Editing a minibinder against a MaoC family dehydratase

The target is a MaoC family dehydratase from Bacteroidota, possibly a single domain of it: MDKKSIEVGEKYFHQISFSQNDVIKFAELTNDTNPIHLDEEYASKSIFKKTIVPGFLSGAVFSKVFGTLFPGIGTIYLYQEMKFKKPVFVNENYLAEFEVLEIDKIKNRATIYCKLIDLVGTIYIEGKAIVMHPDRIN

The starting binder has 73 residues: GMTESEREVQSNINIIALLAQHLKKLFRELVAVGGKDPELYRELIRKMKGRLRVIKDVAKQTIRVLNRMEEAL

Modelled complex:
């Protein structure tokens, strides 16, 4: 029995880590070959001191969660804003944290606050999405 | 197979377990530092408090999920 309309104030958590192989595959797919993501010598001379995960690769975790987990399969993604506050590094543990801020039951839409944090709560990406799901947002 | 609620509970338990493993390591370091380095001691306390705050949030949501599972009976 599916009783799973999401609710205002409901939270969801997803653990994620990124590998250098993920970064390489993203660069190959998108042709985003910025050496800040791929070249350790170049990155060592930057303000970051090592390679950083591309912002849209790390932010893609929100799409994964919305479309497969919360609200889940059938979610239609209508809007996303993201602020990139801190560099994301490979082989570090992060949490994607979500909170339902508003629900429009007539349009089956939710406004969801989303962030990528480390294990002590430091915010790396902060954003807001609007998603639609006729069965899970009503 | 597990229901969606059961998968969420499992995932949240795994998050709490990871944080607890980190807390154990931080606490050993905190005790080892003791009064020898007050700045490091304070930083270790801050790191532990941060992880405990995340555990608190995850646990609260997990209880909410468990309550919904119980109500469905």
């Amino acid at each position: 029995m599916d009783k799973k309309s999401i609710e205002v104030g409901e939270k969801y958590f997803h653990q994620i880590s990124f590998s250098q192989n993920d970064v390489i595959k993203f660069a190959e797919l998108t042709n985003d070959t910025n050496p800040i993501h791929l070249d350790e010598e170049y990155a060592s001379k930057s303000i970051f001191k090592k390679t950083i995960v591309p912002g849209f690769l790390s932010g893609a975790v929100f799409s994964k969660v919305f479309g497969t987990l919360f609200p889940g399969i059938g979610t239609i993604y209508l809007y996303q804003e993201m602020k990139f506050k801190k560099p994301v590094f490979v082989n570090e543990n992060y949490l994607a944290e979500f909170e339902v801020l508003e629900i429009d039951k007539i349009k089956n839409r939710a406004t969801i606050y989303c962030k990528l944090i480390d294990l002590v709560g430091t915010i790396y990406i902060e954003g807001k999405a609007i998603v639609m799901h006729p069965d899970r947002i009503n | 197979g597990m229901t969606e609620s059961e998968r969420e509970v499992q995932s949240n338990i795994n998050i709490i377990a990871l944080l607890a493993q980190h807390l154990k390591k931080l606490f050993r370091e905190l005790v080892a530092v003791g009064g020898k380095d007050p700045e490091l001691y304070r930083e270790l306390i801050r790191k532990m408090k941060g992880r405990l705050r995340v555990i608190k949030d995850v646990a609260k949501q997990t209880i909410r999920v468990l309550n919904r599972m119980e109500e469905a009976l």

The binder's two helices lie against the target's strands, around Lys11, Phe13 and Leu95, and the loop carrying Leu119 and Val120. Every structure and outcome here is a computer prediction, with nothing measured at the bench. The starting design serves as the current lead until a variant outperforms it.

Say we engineer Val58Trp into the binder. Is the prediction a gain, a loss or no real change in binding? A large loss. Val58, on the second helix, rests against the target's Phe13, and with tryptophan there the binder finds no reliable placement. The double ring is probably too bulky for this spot.

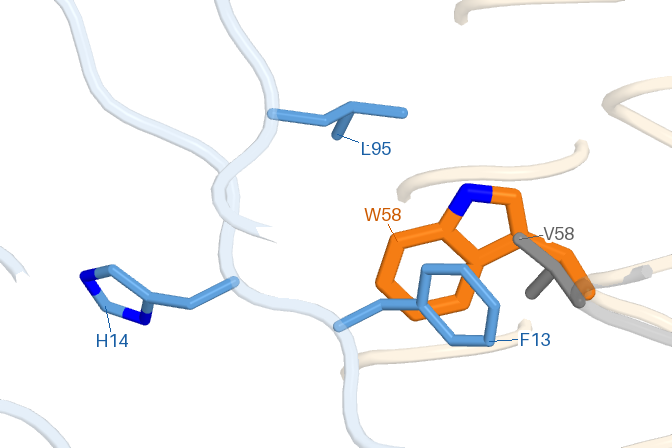
Val58Trp overlaid on the earlier design's pose near target Phe13, His14 and Leu95, with the old side chain gray, the new one orange and target residues blue. Only one of the repeated predictions is pictured each time, with dashes for its possible hydrogen bonds; only those that persist from model to model count as bonds in the text.

Does Ser11Pro/Ile15Lys/Lys47Phe/Val58Leu enhance predicted binding? No, it reduces it sharply, leaving no trustworthy model of the complex. In the current lead, Ile15 lies against target Phe13 and Leu95 and Val58 against Phe13, while Ser11 and Lys47 only graze the target. Proline could disrupt the first helix, and lysine brings charge to a greasy patch, but no single edit can be blamed.

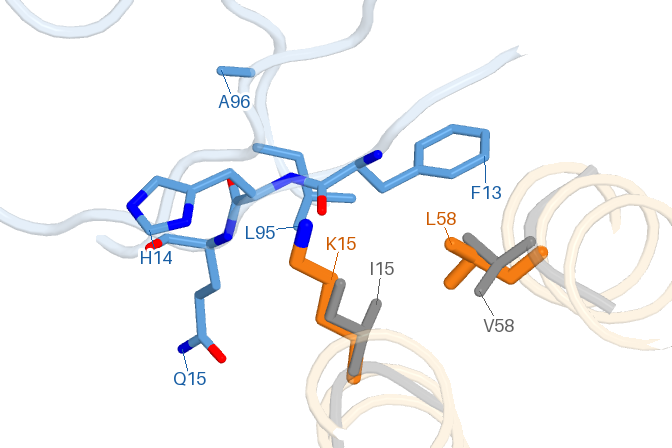
Ile15Lys and Val58Leu overlaid on the earlier design's pose, near target Phe13, Gln15 and Leu95.

How does Glu71Gln stack up against the current lead on predicted binding? Roughly level. Near the end of the second helix, neither side chain holds a steady contact with the target. The binder's Arg64 loses its salt bridge to target Glu7 and its packing on Glu10, at no evident cost.

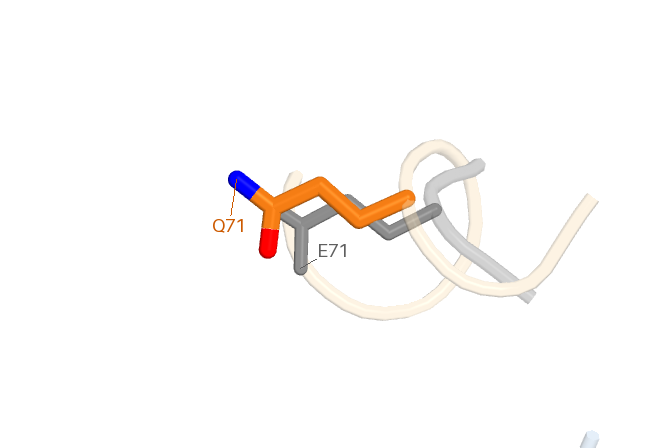
Glu71Gln, with no target residue near enough to be drawn.

Suppose we make Arg64Ser. Should we expect a gain, a loss or no real change? No real change. The arginine pairs with target Glu7, hydrogen-bonds to the Gly9 backbone and leans on Glu10, and serine gives all of that up. Polar contacts at an interface's edge compete with water, which may explain why these are worth so little.

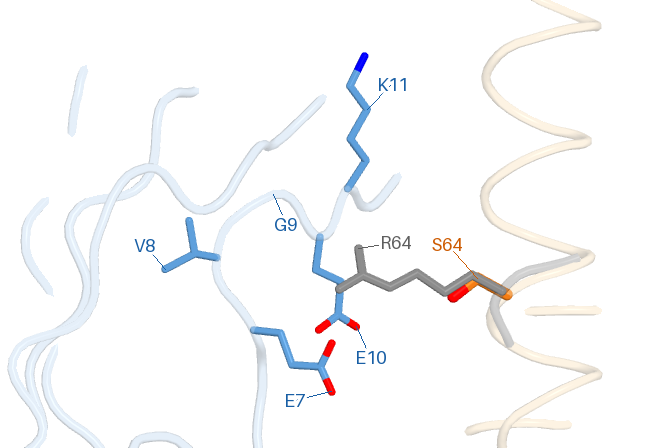
Arg64Ser beside target Glu7, Gly9 and Glu10.

Is Ala72Trp predicted to enhance binding? No, it is essentially unaltered. The alanine has no steady partner, whereas tryptophan reaches the target's Met1 and Lys4. A chain end is often mobile, so touching it may add little.

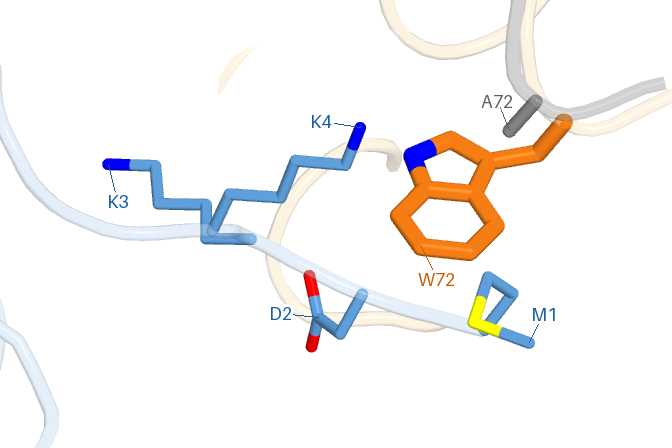
Ala72Trp near target Met1, Asp2, Lys3 and Lys4.

Where does Glu8Arg stand against the current lead in predicted binding? Ahead of it. Glu8, on the first helix, simply rests on the target's Tyr12. Arginine keeps that contact and adds packing on Phe70, a salt bridge to Glu10 and a hydrogen bond to the Lys11 backbone. A long, positive side chain seems well suited to aromatic rings beside an acid. This design becomes the current lead.

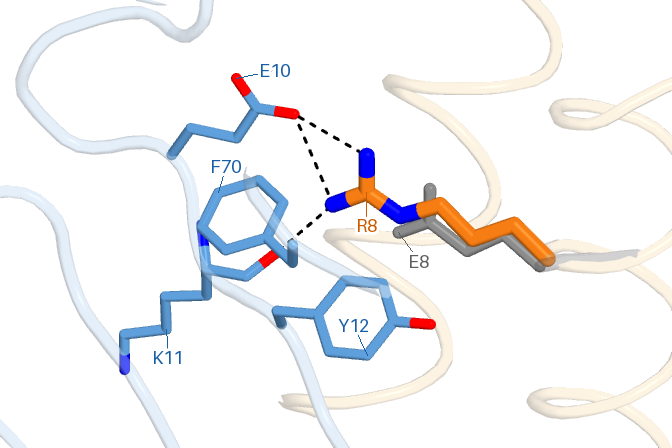
Glu8Arg among target Glu10, Lys11, Tyr12 and Phe70.

Say we introduce Arg51Ile. Does the prediction show a gain, a loss or no real change? A large gain. Arg51, on the second helix, lies across target Leu119 and Val120. Isoleucine packs on Val120 alone, but the binder's Lys47 now also settles on Val120, and its Val54 on target Ile117. Removing a long, charged side chain probably lets the helix sit closer to this hydrophobic loop. The edit is carried forward.

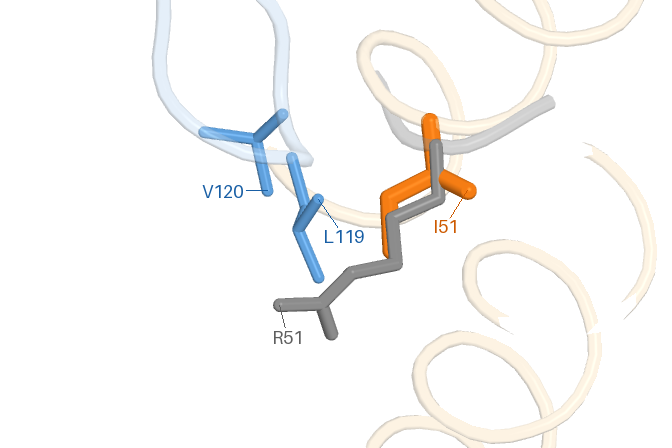
Arg51Ile next to target Leu119 and Val120.

Does Asp57Glu strengthen modelled binding? No, it stays about the same. Both acids form a salt bridge with target Lys11. Glutamate escapes the like charge of target Glu97 but no longer packs on Phe13, and the two effects may cancel. Asp57 stays.

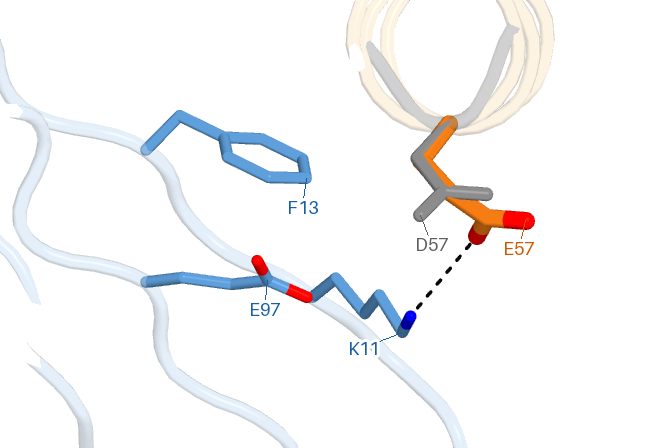
Asp57Glu with target Lys11, Phe13 and Glu97.

How does Asn12Tyr/Arg53Glu/Val54Ile/Thr62Ile compare with the current lead on predicted binding? It comes out ahead. Where Asn12 only brushes target Phe13, tyrosine packs against it and hydrogen-bonds to its backbone. Ile54 extends the valine's contact with target Ile117 to Leu119 and Val120. Positions 53 and 62 have no steady target contact before or after. Elsewhere, the binder's Ile15 picks up target Gln15, and Arg64 loses its bond to the Gly9 backbone. Fuller hydrophobic packing is a plausible cause, though no edit is tested alone. All four enter the current lead.

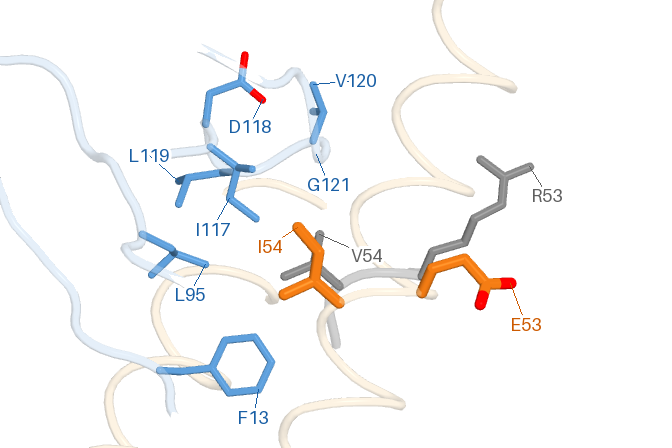
Val54Ile and Arg53Glu, with target Leu95, Ile117, Leu119 and Val120.

Suppose we make Ser5Ala/Leu18Met/Ile51Gly/Arg64Lys. Is binding expected to rise, fall or hold? It holds. Position 5 still only skims target Asp2, and Met18 keeps the leucine's partners, Gln15, Asn93 and Leu119. Gly51 hardly reaches the hydrophobic loop, and Lys64 lets go of Glu7 and Glu10. The binder's Ile54 gains target Leu95 while Arg8 loses Phe70. Tolerance of glycine hints that the earlier gain at position 51 owes more to removing arginine than to adding isoleucine, although the other edits could be compensating.

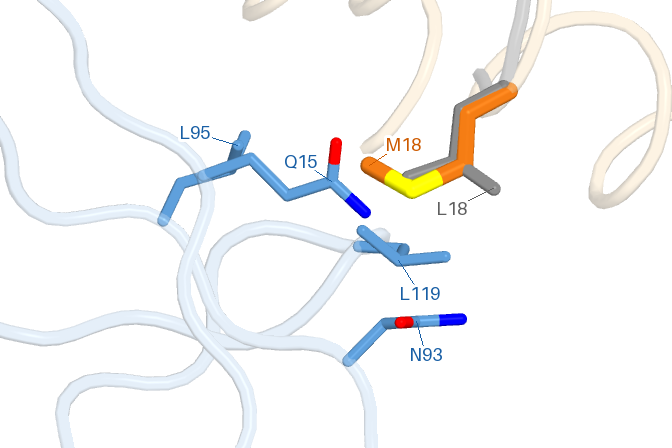
Leu18Met among target Gln15, Asn93, Leu95 and Leu119.

Does Glu71Asp improve predicted binding? No, it makes no real difference. In the current lead, Glu71 forms a salt bridge with target Lys4, which the shorter aspartate does not keep. The binder's Ile54 also slips off Leu119. The outlying charge pair appears dispensable.

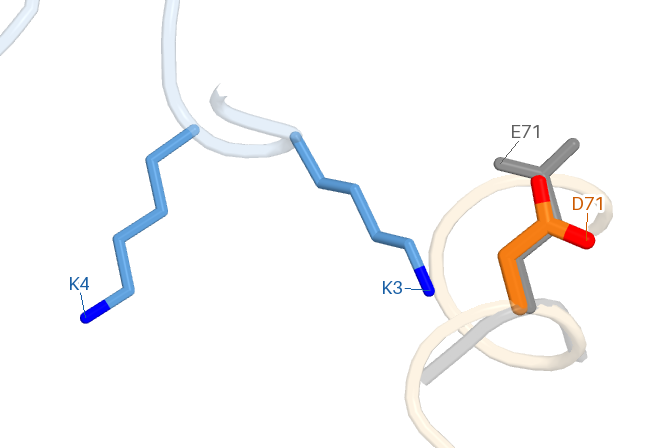
Glu71Asp near target Lys3 and Lys4.

How does Thr3Ser/Glu4Arg/Leu19Ile/Ile54Leu measure up to the current lead in the prediction? Behind it. Position 3 has no steady contact either way. Arg4 pairs with target Asp2 and bonds to the backbone of Leu69 and Pro71, but it puts a like charge beside Arg136, the glutamate's former partner. Ile19 loosens its hold on target Leu119, and Leu54 keeps Ile117 while trading Leu119 and Val120 for Leu95. Charge repulsion, a weaker grip on the loop, or both could be responsible.

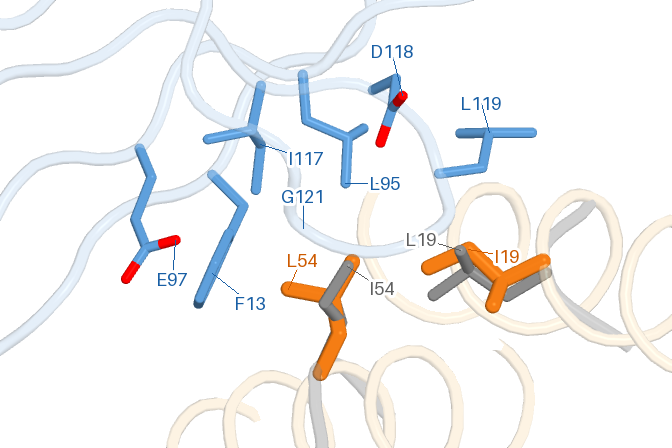
Ile54Leu and Leu19Ile, with target Leu95, Ile117 and Leu119.

Say we put in Arg64Tyr. Is the computed result a gain, a loss or no real change? No real change. Tyrosine replaces the salt bridge to target Glu7 with hydrogen bonds and packing on both Glu7 and Glu10. Meanwhile the binder's Arg8 loses Phe70, and Arg68 loses its bridge to Glu7. Alongside the serine and lysine designs, this suggests that position 64 is permissive.

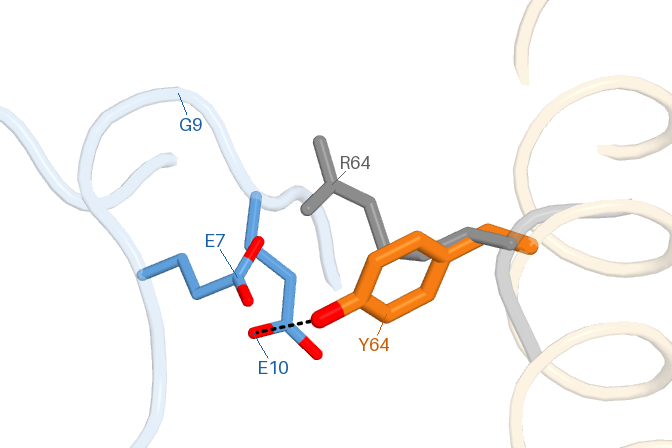
Arg64Tyr beside target Glu7, Gly9 and Glu10.

Does Ile54Phe enhance predicted binding? No, it reduces it greatly. Phenylalanine still touches target Ile117, Leu119 and Val120, and it adds Gly121, so the contacts alone do not explain the drop. The rigid ring may be too large for a space that accepts valine and isoleucine.

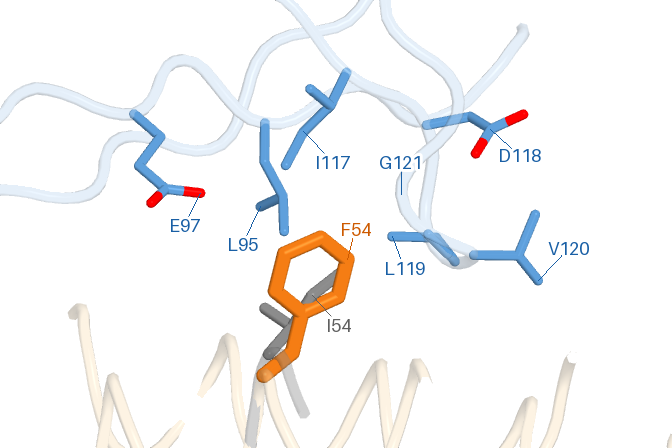
Ile54Phe with target Ile117, Leu119, Val120 and Gly121.

Where does Glu4Asp/Tyr12Trp/Leu18Asn/Ile51Phe place against the current lead on modelled binding? Far behind. Asp4 loses the salt bridge to target Arg136, and the small, polar Asn18 gives up most of the leucine's packing on Gln15, Asn93 and Leu119. Trp12 keeps the Phe13 contacts and adds the target's Tyr12, while Phe51 covers Leu119 as well as Val120. The binder's Arg64 regains the Gly9 backbone, but Arg8 loses the Lys11 backbone and Phe70, and Ile54 loses Ile117. The larger rings may shift the helices, though the causes cannot be separated.

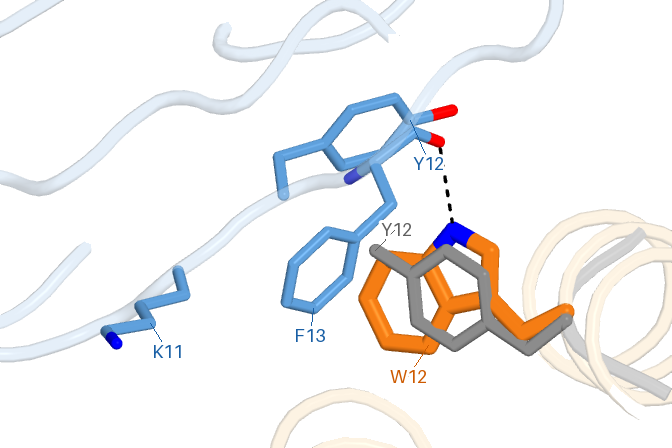
Binder edit Tyr12Trp against target Lys11, Tyr12 and Phe13.

Suppose we trim the binder with Lys47Ala. Should we expect a gain, a loss or no real change? No real change. Alanine packs on target Val120, as the lysine does, so the long chain and its charge seem unnecessary here.

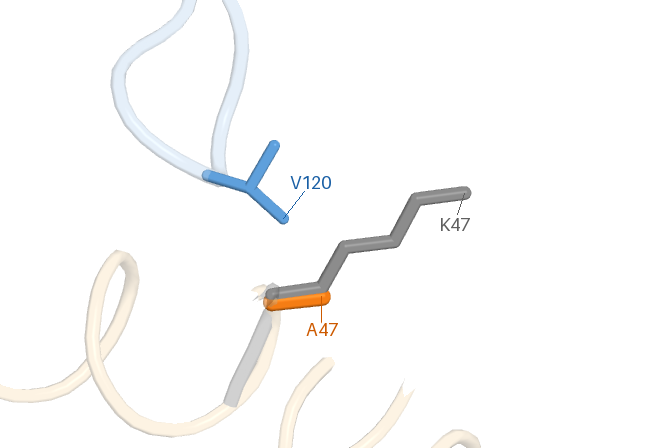
Lys47Ala next to target Val120.

Is Tyr12Arg/Leu19Glu/Lys47Asn/Arg68Ser predicted to strengthen binding? No, it weakens it severely, and the binder has no dependable position on the target. The edits replace the side chains that meet target Phe13, Leu119 and Val120, along with the arginine that bridges to Glu7 and Glu10. Placing charges against hydrophobic Phe13 and Leu119 is a likely cause, but neither change is isolated.

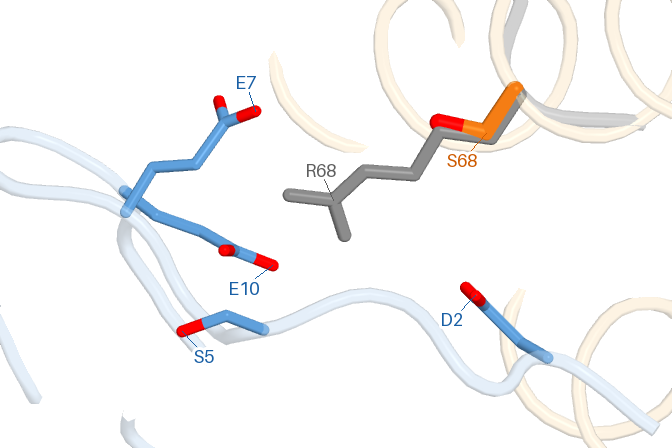
Arg68Ser overlaid on the earlier design's pose, near target Asp2, Ser5, Glu7 and Glu10.

How does Glu71Tyr stack up against the current lead on predicted binding? About even. Tyrosine gives up the salt bridge to target Lys4 and finds no steady contact of its own, while the binder's Arg68 ends up near that lysine's like charge. As with glutamine and aspartate, the identity of residue 71 seems to matter little.

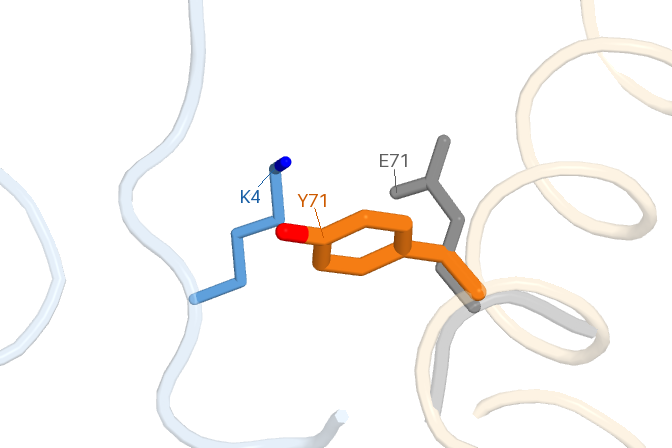
Glu71Tyr near target Lys4.

The best design overall carries Glu8Arg/Asn12Tyr/Arg51Ile/Arg53Glu/Val54Ile/Thr62Ile. Its interface is modelled with confidence, and its predicted binding is far better than that of the starting design: GMTESERRVQSYINIIALLAQHLKKLFRELVAVGGKDPELYRELIRKMKGILEIIKDVAKQIIRVLNRMEEAL

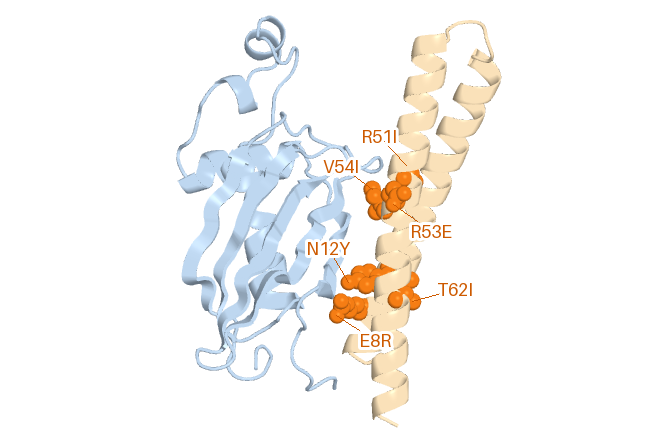
The whole final complex, with the target pale blue, the binder pale orange and the side chains that differ from the start as orange spheres.

The predictions favor a binder that fits closely over the target's Phe13, Leu95, Ile117, Leu119 and Val120. On the first helix, that means an aromatic residue such as tyrosine at position 12 and nonpolar side chains at 15, 18 and 19, though the evidence for these comes from combined edits. On the second, it means a compact, uncharged residue at 51, isoleucine at 54 and valine at 58. The clearest polar preference is arginine at binder position 8, facing target Glu10 and the Lys11 backbone. The best design also keeps acids at 4 and 57, opposite target Arg136 and Lys11, while binder positions 47, 64, 71 and 72 tolerate the changes tried.

The predictions argue against large rings at binder positions 54 and 58, arginine at 51 and, less certainly, new charges against the hydrophobic patch. They give little reward for extra contacts at the rim, and favor a snug fit at the center.